# A nanobody at the strand edge of CopC

A lysine stands out on one strand of the copper resistance protein CopC from Sphingomonadaceae, offering a binder both a charged side chain and a stretch of backbone to pair with. Threonines and hydrophobic residues lie nearby, and more lysines occupy the surrounding loops.

The target sequence is: MGKVTTIKLQFSEKLIAATVRADLVMTGMPGMTDHPPMKIAIGSALGKDGKSMTLIPKRALAPGTYRVTWSAAGADTHRKGSDFAFTVK

The starting nanobody is: QVQLQESGGGLVQAGGSLRLSCAASGTTDSIGLMGWYRQAPGKEREFVATISYNGDTIYADSVKGRFTISRDNAKNTVYLQMNSLKPEDTAVYYCAVIDENNLYILSDWDYWGQGTQVTVSS

Predicted complex (target, then binder):
Amino acid sequence: MGKVTTIKLQFSEKLIAATVRADLVMTGMPGMTDHPPMKIAIGSALGKDGKSMTLIPKRALAPGTYRVTWSAAGADTHRKGSDFAFTVK
Amino acid sequence: QVQLQESGGGLVQAGGSLRLSCAASGTTDSIGLMGWYRQAPGKEREFVATISYNGDTIYADSVKGRFTISRDNAKNTVYLQMNSLKPEDTAVYYCAVIDENNLYILSDWDYWGQGTQVTVSS
């Protein structure tokens, strides 16, 4: 597994770029299970067709556990959002 | 399938300017995000800037206001205009692209250039 320098999300509809919000936090590291989440600076960009969103961490992701939270409006102007977790080893 | 070649690096005095270019060749129809990273001796490679196909930009805080990323979609070329250069900007600069056909959620950038040296003397 290579380095994780991008986080890409795929959607069934176009998103409105101005409405995109995304947040990345580190929720744990090896040997530490009870510290508060640490916010990771990111940027976000939509893909060419507007149906993907790529999050770019501004620093390399250290080994640990992470949570992404995102929201955006779609073509129907209703906001959508979700969250998910992943591990960097 | 995509090859990236950086150019425009060199030696410049502090306060000066340089313009980097990176041309993509090969199978370029699906190139999405393009960006720049840099690596100074003894340090990890760090994010500098990205630009989406549609022109949306993201900058590292350390370069915001001094560097400008741009792209020419017809030429599949990304540029980095670097103004007000400081010795801390000395690094090998790498361009990178994401192929929009790639479906992996957690990944590295799909293609990287070979790097161009920028040296800023005090």
């Amino acid at each position: 597994m290579g380095k994780v320098t991008t986080i890409k999300l795929q959607f069934s509809e176009k998103l409105i770029a101005a409405t995109v919000r995304a947040d990345l936090v580190m929720t744990g590291m090896p040997g530490m299970t009870d510290h508060p989440p640490m916010k990771i600076a990111i940027g976000s960009a939509l893909g060419k067709d507007g149906k993907s969103m790529t999050l770019i961490p501004k620093r390399a992701l250290a080994p640990g556990t992470y949570r992404v939270t995102w929201s955006a409006a779609g073509a129907d102007t209703h906001r959508k959002g979700s969250d998910f977790a992943f591990t960097v080893k | 399938q995509v090859q990236l070649q950086e150019s425009g690096g060199g030696l410049v005095q502090a306060g000066g300017s340089l313009r980097l270019s990176c041309a993509a060749s090969g199978t370029t129809d699906s190139i999405g995000l393009m960006g720049w990273y840099r690596q100074a001796p003894g340090k990890e490679r760090e994010f500098v800037a990205t630009i989406s196909y549609n022109g949306d930009t993201i900058y590292a805080d350390s370069v915001k206001g001094r560097f400008t990323i741009s792209r020419d979609n017809a030429k599949n070329t990304v540029y980095l205009q670097m103004n007000s250069l400081k010795p801390e900007d000395t690094a090998v600069y790498y361009c990178a692209v994401i192929d929009e056909n790639n479906l992996y959620i957690l990944s590295d950038w799909d293609y990287w250039g070979q790097g161009t040296q920028v040296t800023v003397s005090s």

All structures and binding outcomes here are computational estimates, and none has been measured. Residues are numbered sequentially along each chain, without an antibody numbering scheme. At the start, the binder's CDR3 runs along target K3 to K8, while CDR1, CDR2 and framework F47 meet a neighboring patch between target G43 and K58. Each step makes substitutions in the working design, the best so far, and is compared with it.

## 1. D99N

Binder D99, in CDR3, only grazes target K8. Is predicted binding worse or better with D99N?

Much worse, and the starting design stays. The variant cannot be placed reliably on the target. Asparagine keeps the shape of aspartate without its charge, so that charge may attract the lysine or help organize the loop.

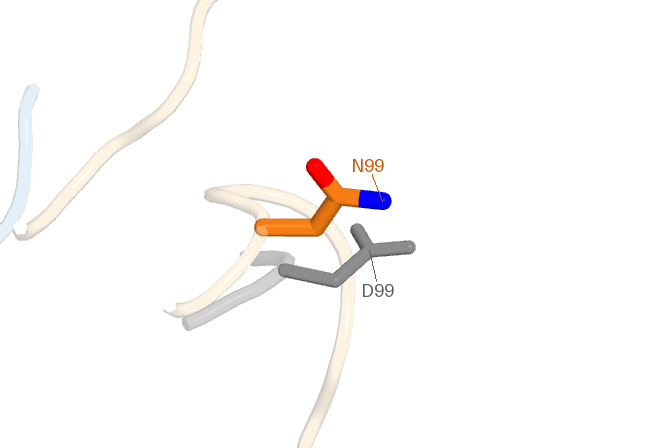
D99N is shown with no target residue near enough to draw; close-ups color the old side chain gray, the new one orange and target residues blue. Only one of the repeated predictions is pictured each time, with dashes for its possible hydrogen bonds; the text goes by what most predictions agree on, which may be fewer bonds.

## 2. N102S and Y104S

In CDR3, the backbone of N102 hydrogen-bonds to target K8, which Y104 brushes. Are N102S and Y104S likely to harm binding?

No, they are predicted to help, and both enter the working design. The serines make the same contacts as their predecessors, leaving the gain unexplained. Smaller side chains might let the loop settle more easily, but neither substitution can be credited alone.

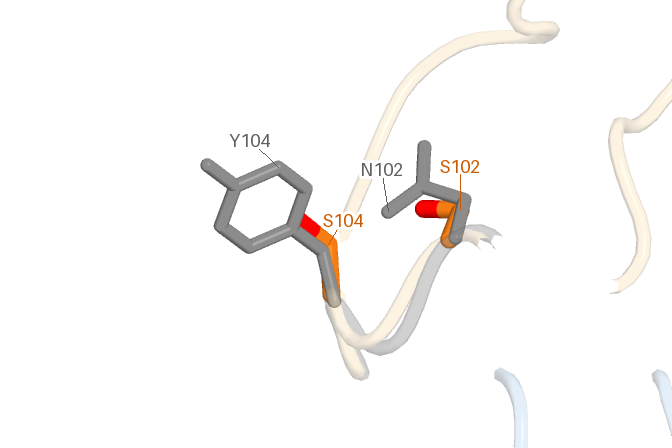
N102S and Y104S are shown with no target residue near enough to draw.

## 3. S102W and I105R

Binder S102 bonds to target K8 through its backbone, and I105 pairs with the K8 backbone. Is the S102W, I105R variant predicted to bind worse than the working design?

Yes, far worse, so it is dropped. W102 lies against target K8 and Q10, while R105 keeps the pairing and reaches F84. Binder I98 and D110 also engage K8, but E100 loses its backbone bond to it. Despite the added contacts, bulk and positive charge may be unwelcome beside this lysine.

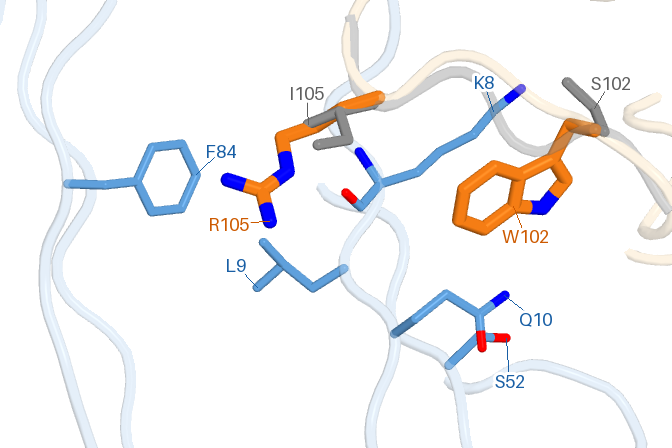
I105R and S102W are shown with target K8, L9, Q10, S52 and F84.

## 4. Y53S and N54D

In CDR2, Y53 rests against target K48, and N54 lightly touches G47 and K48. Suppose Y53S and N54D were present: would predicted binding be poorer?

Yes, much poorer, and neither is kept. No dependable binding arrangement emerges. Losing the ring that covers the lysine's hydrocarbon stem could be responsible, as could the new charge.

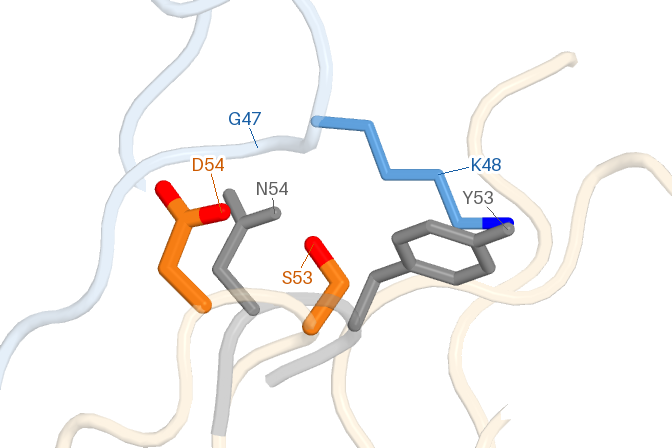
Y53S and N54D are shown with target G47 and K48.

## 5. T50Y and L106Y

Binder T50, in CDR2, just reaches target I56, while L106, in CDR3, nestles among target V4, I7 and F86. Is predicted binding worse or better with T50Y and L106Y?

Far worse, and the pair is discarded. The model finds no trustworthy placement. A hydrophobic patch that accommodates leucine may not accept a larger ring with a hydroxyl, though crowding at position 50 is also possible.

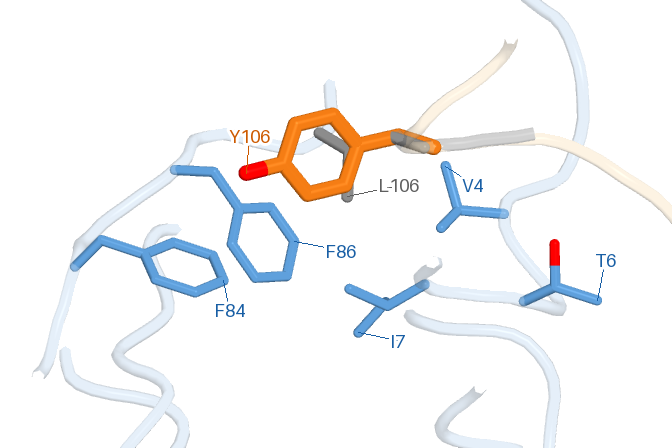
L106Y is shown with target V4, T6, I7, F84 and F86.

## 6. T50L and S107T

Binder T50 skims target I56. In CDR3, S107 pairs with the backbone of target T5 and T6, and its hydroxyl also bonds to T6. Are T50L and S107T likely to harm binding?

Yes, severely by prediction, so the working design stands. The complex becomes too uncertain to read contacts from. Both substitutions add bulk, and threonine's extra methyl might obstruct the close approach of the backbones.

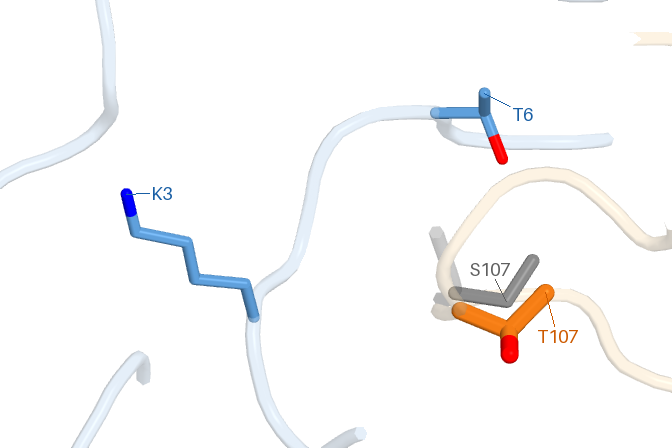
S107T is shown with target K3 and T6.

## 7. I105W and D108W

Binder I105 pairs with the backbone of target K8, and D108 hydrogen-bonds to T5. Is the I105W, D108W variant predicted to be the weaker binder?

Yes, by a wide margin, and it is set aside. W105 spreads over target I7, F84 and F86, and W108 over K3 and V4. Binder Y37 and W112 now meet V4, but L106 loses it, and the bonds from S107, D108 and W109 to T5 disappear. The rings appear to gain surface at the expense of strand pairing.

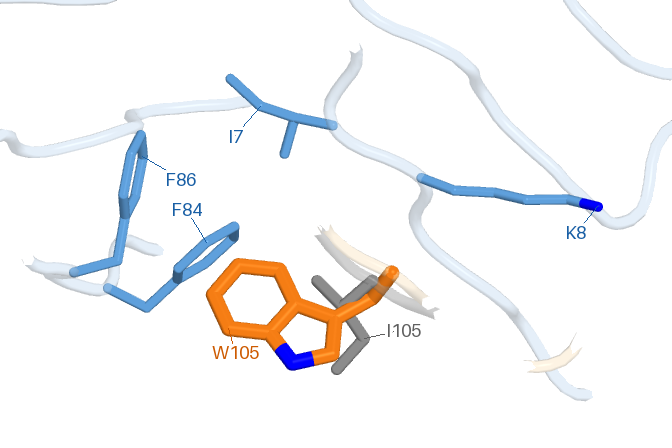
I105W is shown with target I7, K8, F84 and F86.

## 8. S107G

Binder S107 holds target T5 and T6 through its backbone and adds a side-chain bond to T6. Suppose S107G were present: would predicted binding be poorer?

No, it improves, and G107 joins the working design. Glycine preserves the backbone bonds, although the hydroxyl bond goes, as does the bond from binder W109 to T5. Since this substitution comes alone, the gain is its own. Room or backbone freedom probably matters more here than the lost bonds.

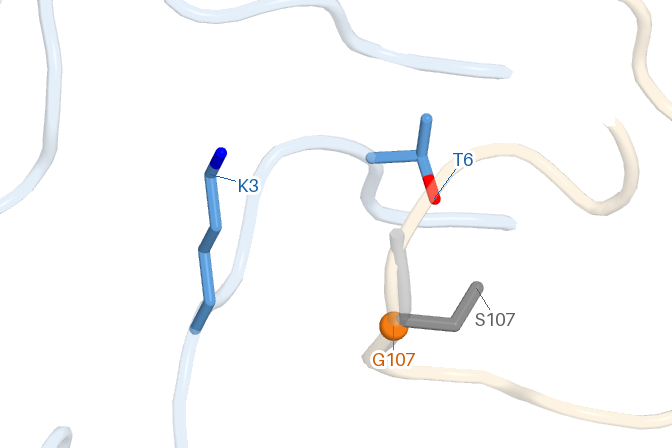
S107G is shown with target K3 and T6.

## 9. Y53P and D108E

Binder Y53 leans on target K48, and D108 bonds to T5. Is predicted binding worse or better with Y53P and D108E?

Much worse, and both are left behind. P53 still meets K48, while E108 trades the T5 bond for contact with K3. Binder G107 gains a bond to T5, and E100 loses its bond to K8 while moving away from the like charge of target D49. Proline may distort CDR2, or glutamate may be too long for the threonine.

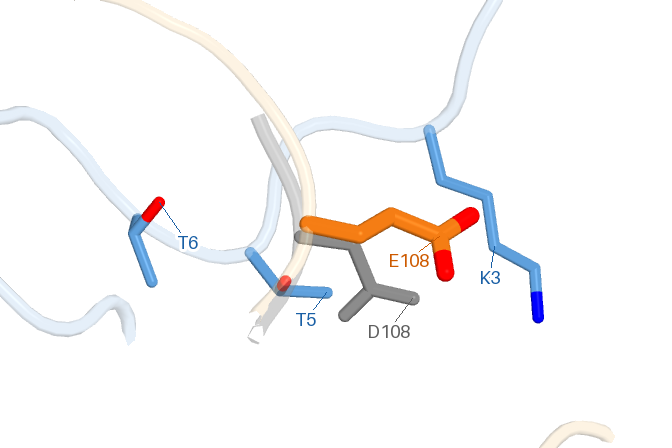
D108E is shown with target K3, T5 and T6.

## 10. I105K and G107V

Binder I105 pairs with the backbone of target K8, and G107 with that of T5 and T6. Are I105K and G107V likely to harm binding?

Yes, a clear loss is predicted, so neither stays. K105 keeps its pairing and touches target F84, but V107 no longer pairs with T5. Binder T50 gains target I56, while L33 leaves A45 and L106 leaves V4. Valine may wedge the strands apart, and lysine may repel K8.

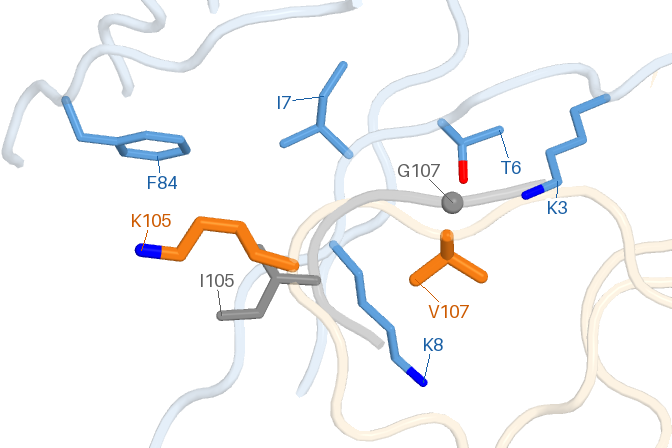
G107V and I105K are shown with target K3, T6, I7, K8 and F84.

## 11. G107W

Binder G107 lies backbone to backbone with target T5 and T6. Is the G107W variant predicted to bind worse than the working design?

Yes, far worse, and glycine remains. W107 loses the pairing and only skims both threonines. Binder Y37 picks up T5 and T50 picks up I56, but the L33 contact with A45 and the bonds from Y59 to K58 and E100 to K8 vanish. One bulky side chain seems to displace the whole interface.

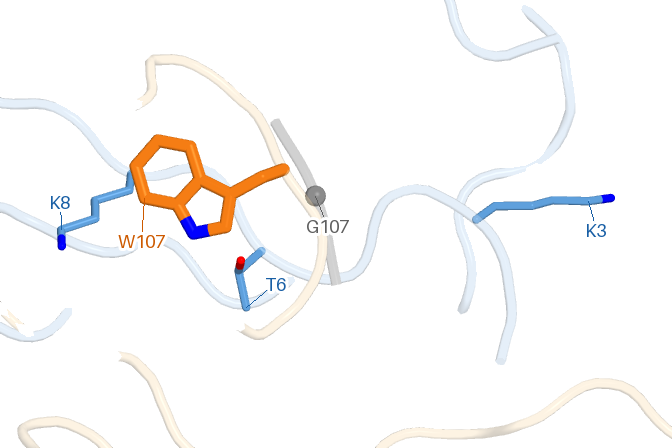
G107W is shown with target K3, T6 and K8.

## 12. L33M and S102N

In CDR1, L33 covers target A45, T54 and I56. In CDR3, S102 bonds to K8 through its backbone. Suppose L33M and S102N were present: would predicted binding be poorer?

No, it is better, and both carry forward. M33 retains T54 and I56 but releases A45, and the restored N102 keeps the K8 bond. Binder L103 gains target Q10, and D110 forms a salt bridge with K8. Binder E100 gives up its K8 bond and its closeness to target D49. Flexible methionine and better charge placement may contribute, though the two substitutions cannot be separated.

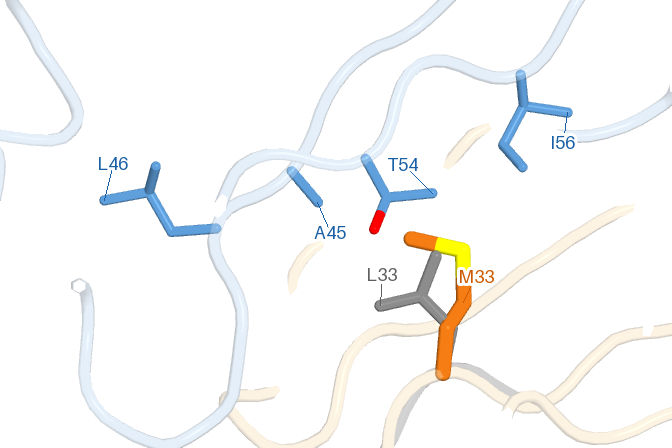
L33M is shown with target A45, L46, T54 and I56.

## 13. M33V and G107Y

Binder M33 sits against target T54 and I56, and G107 pairs with T5 and T6. Is predicted binding worse or better with M33V and G107Y?

Far worse, so the working design is unchanged. V33 merely grazes target A45, and Y107 keeps a bond to T6 but loses the strand pairing. Binder T50 gains target I56 as I58 loses it, and N54 no longer bonds to G47. Valine is probably too short and tyrosine too large.

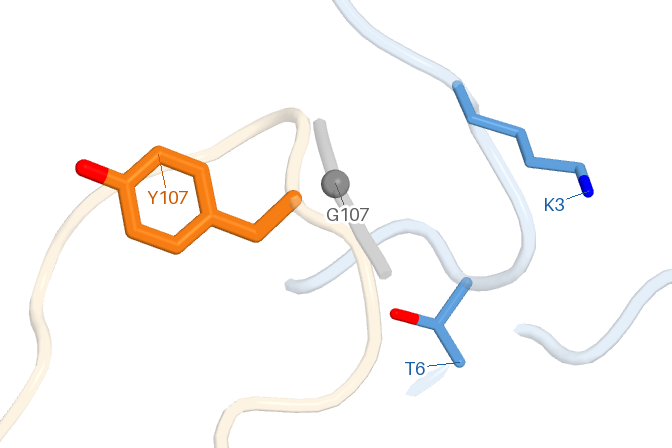
G107Y is shown with target K3 and T6.

## 14. I58W and G107Y

In CDR2, I58 contacts target G43, S44 and I56, while G107 pairs with T5 and T6. Are I58W and G107Y likely to harm binding?

Yes, the predicted loss is large, and both are rejected. No credible complex results. Bulk at position 107 could suffice to explain this, so little is learned about W58 itself.

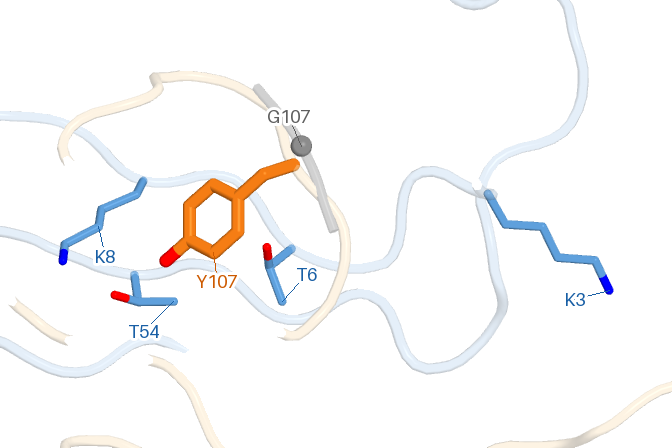
G107Y is shown with target K3, T6, K8 and T54.

## 15. N54W

Binder N54 now hydrogen-bonds to the backbone of target G47. Is the N54W variant predicted to be the weaker binder?

Yes, much weaker, and asparagine stays. W54 keeps a bond to G47 and adds contact with K48, while binder I105 slips off target F84. These modest changes do not explain so large a loss, though the ring may fit poorly against the loop.

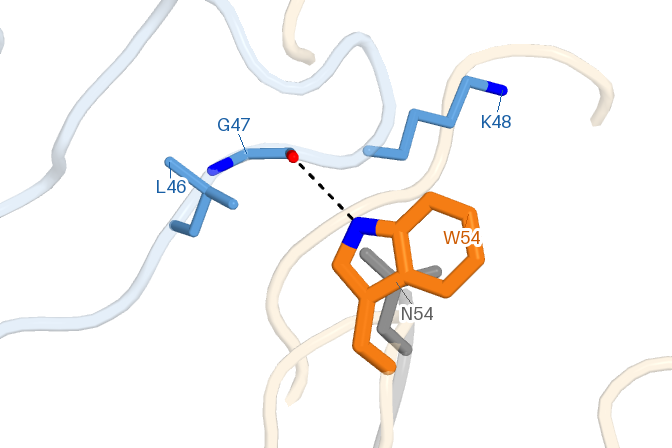
N54W is shown with target L46, G47 and K48.

## 16. I98K and D108T

In CDR3, I98 rests on target T6, and D108 bonds to T5. Suppose I98K and D108T were present: would predicted binding be poorer?

No, it is about as good as before, and the working design is retained. K98 keeps the T6 contact and adds a hydrogen bond, while T108 preserves the T5 bond. Binder D61 gains a salt bridge with target K58 and E100 regains its K8 bond, but D110 loses its bridge to K8. The gains and losses may cancel.

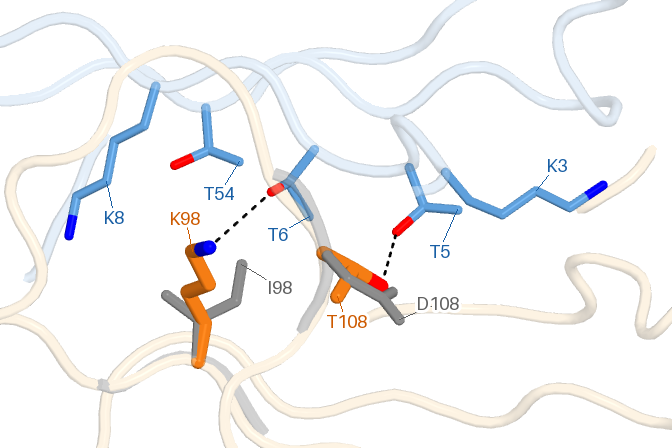
I98K and D108T are shown with target K3, T5, T6, K8 and T54.

## 17. I58E and L106M

Binder I58 touches target G43, S44 and I56, and L106 touches V4, I7 and F86. Is predicted binding worse or better with I58E and L106M?

Much worse, and neither is adopted. E58 keeps G43 and forms a salt bridge with target K58, but leaves S44 and I56. M106 retains leucine's partners. Binder D99 and G107 gain backbone bonds to K8 and T5, respectively, while N54 loses G47. The bridge may not repay the lost hydrophobic cover, although methionine could share the blame.

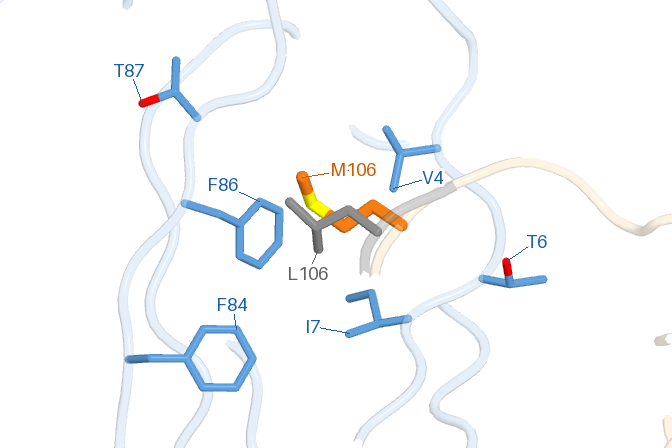
L106M is shown with target V4, T6, I7, F84, F86 and T87.

## What this target wants

The best design comes from step 12 and differs from the start by L33M, Y104S and S107G. It is predicted to bind far better than the starting nanobody, with a confidently modelled interface.

Its sequence is: QVQLQESGGGLVQAGGSLRLSCAASGTTDSIGMMGWYRQAPGKEREFVATISYNGDTIYADSVKGRFTISRDNAKNTVYLQMNSLKPEDTAVYYCAVIDENNLSILGDWDYWGQGTQVTVSS

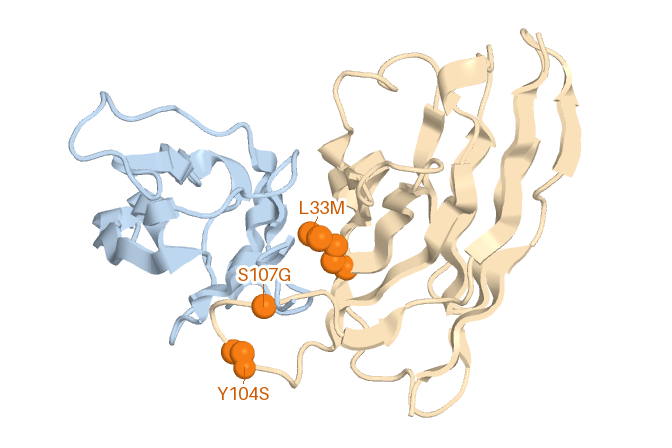
The final complex shows the target in pale blue, the binder in pale orange and side chains that differ from the start as orange spheres.

The predictions favor a CDR3 that pairs closely with the target's strand, through binder I105 at K8 and G107 at T5 and T6. Glycine is the best residue tried at 107. Alongside it, binder L106 supplies an aliphatic side chain for target V4, I7 and F86, and I105 reaches F84. A short polar residue at 108 bonds to T5, and I98 and W109 cover T6. Near target K8, the favored design keeps acidic D99 and the D110 salt bridge, with a small serine at 104.

On the neighboring patch, the predictions favor hydrophobic cover of target I56 by binder M33, F47, I58 and W109. Binder Y53 and E100 meet target K48, and compact, polar N54 bonds to G47.

The clearest things to avoid are a bulky residue at binder position 107, tryptophan at 54 and the D99N substitution. Positive charge at 105, larger residues at 50 and replacements of Y53, I58 or L106 also look unfavorable, though each appears only in combination. Added contacts often accompany poorer predicted binding here, so preserving the strand pairing is a better guide than enlarging the interface.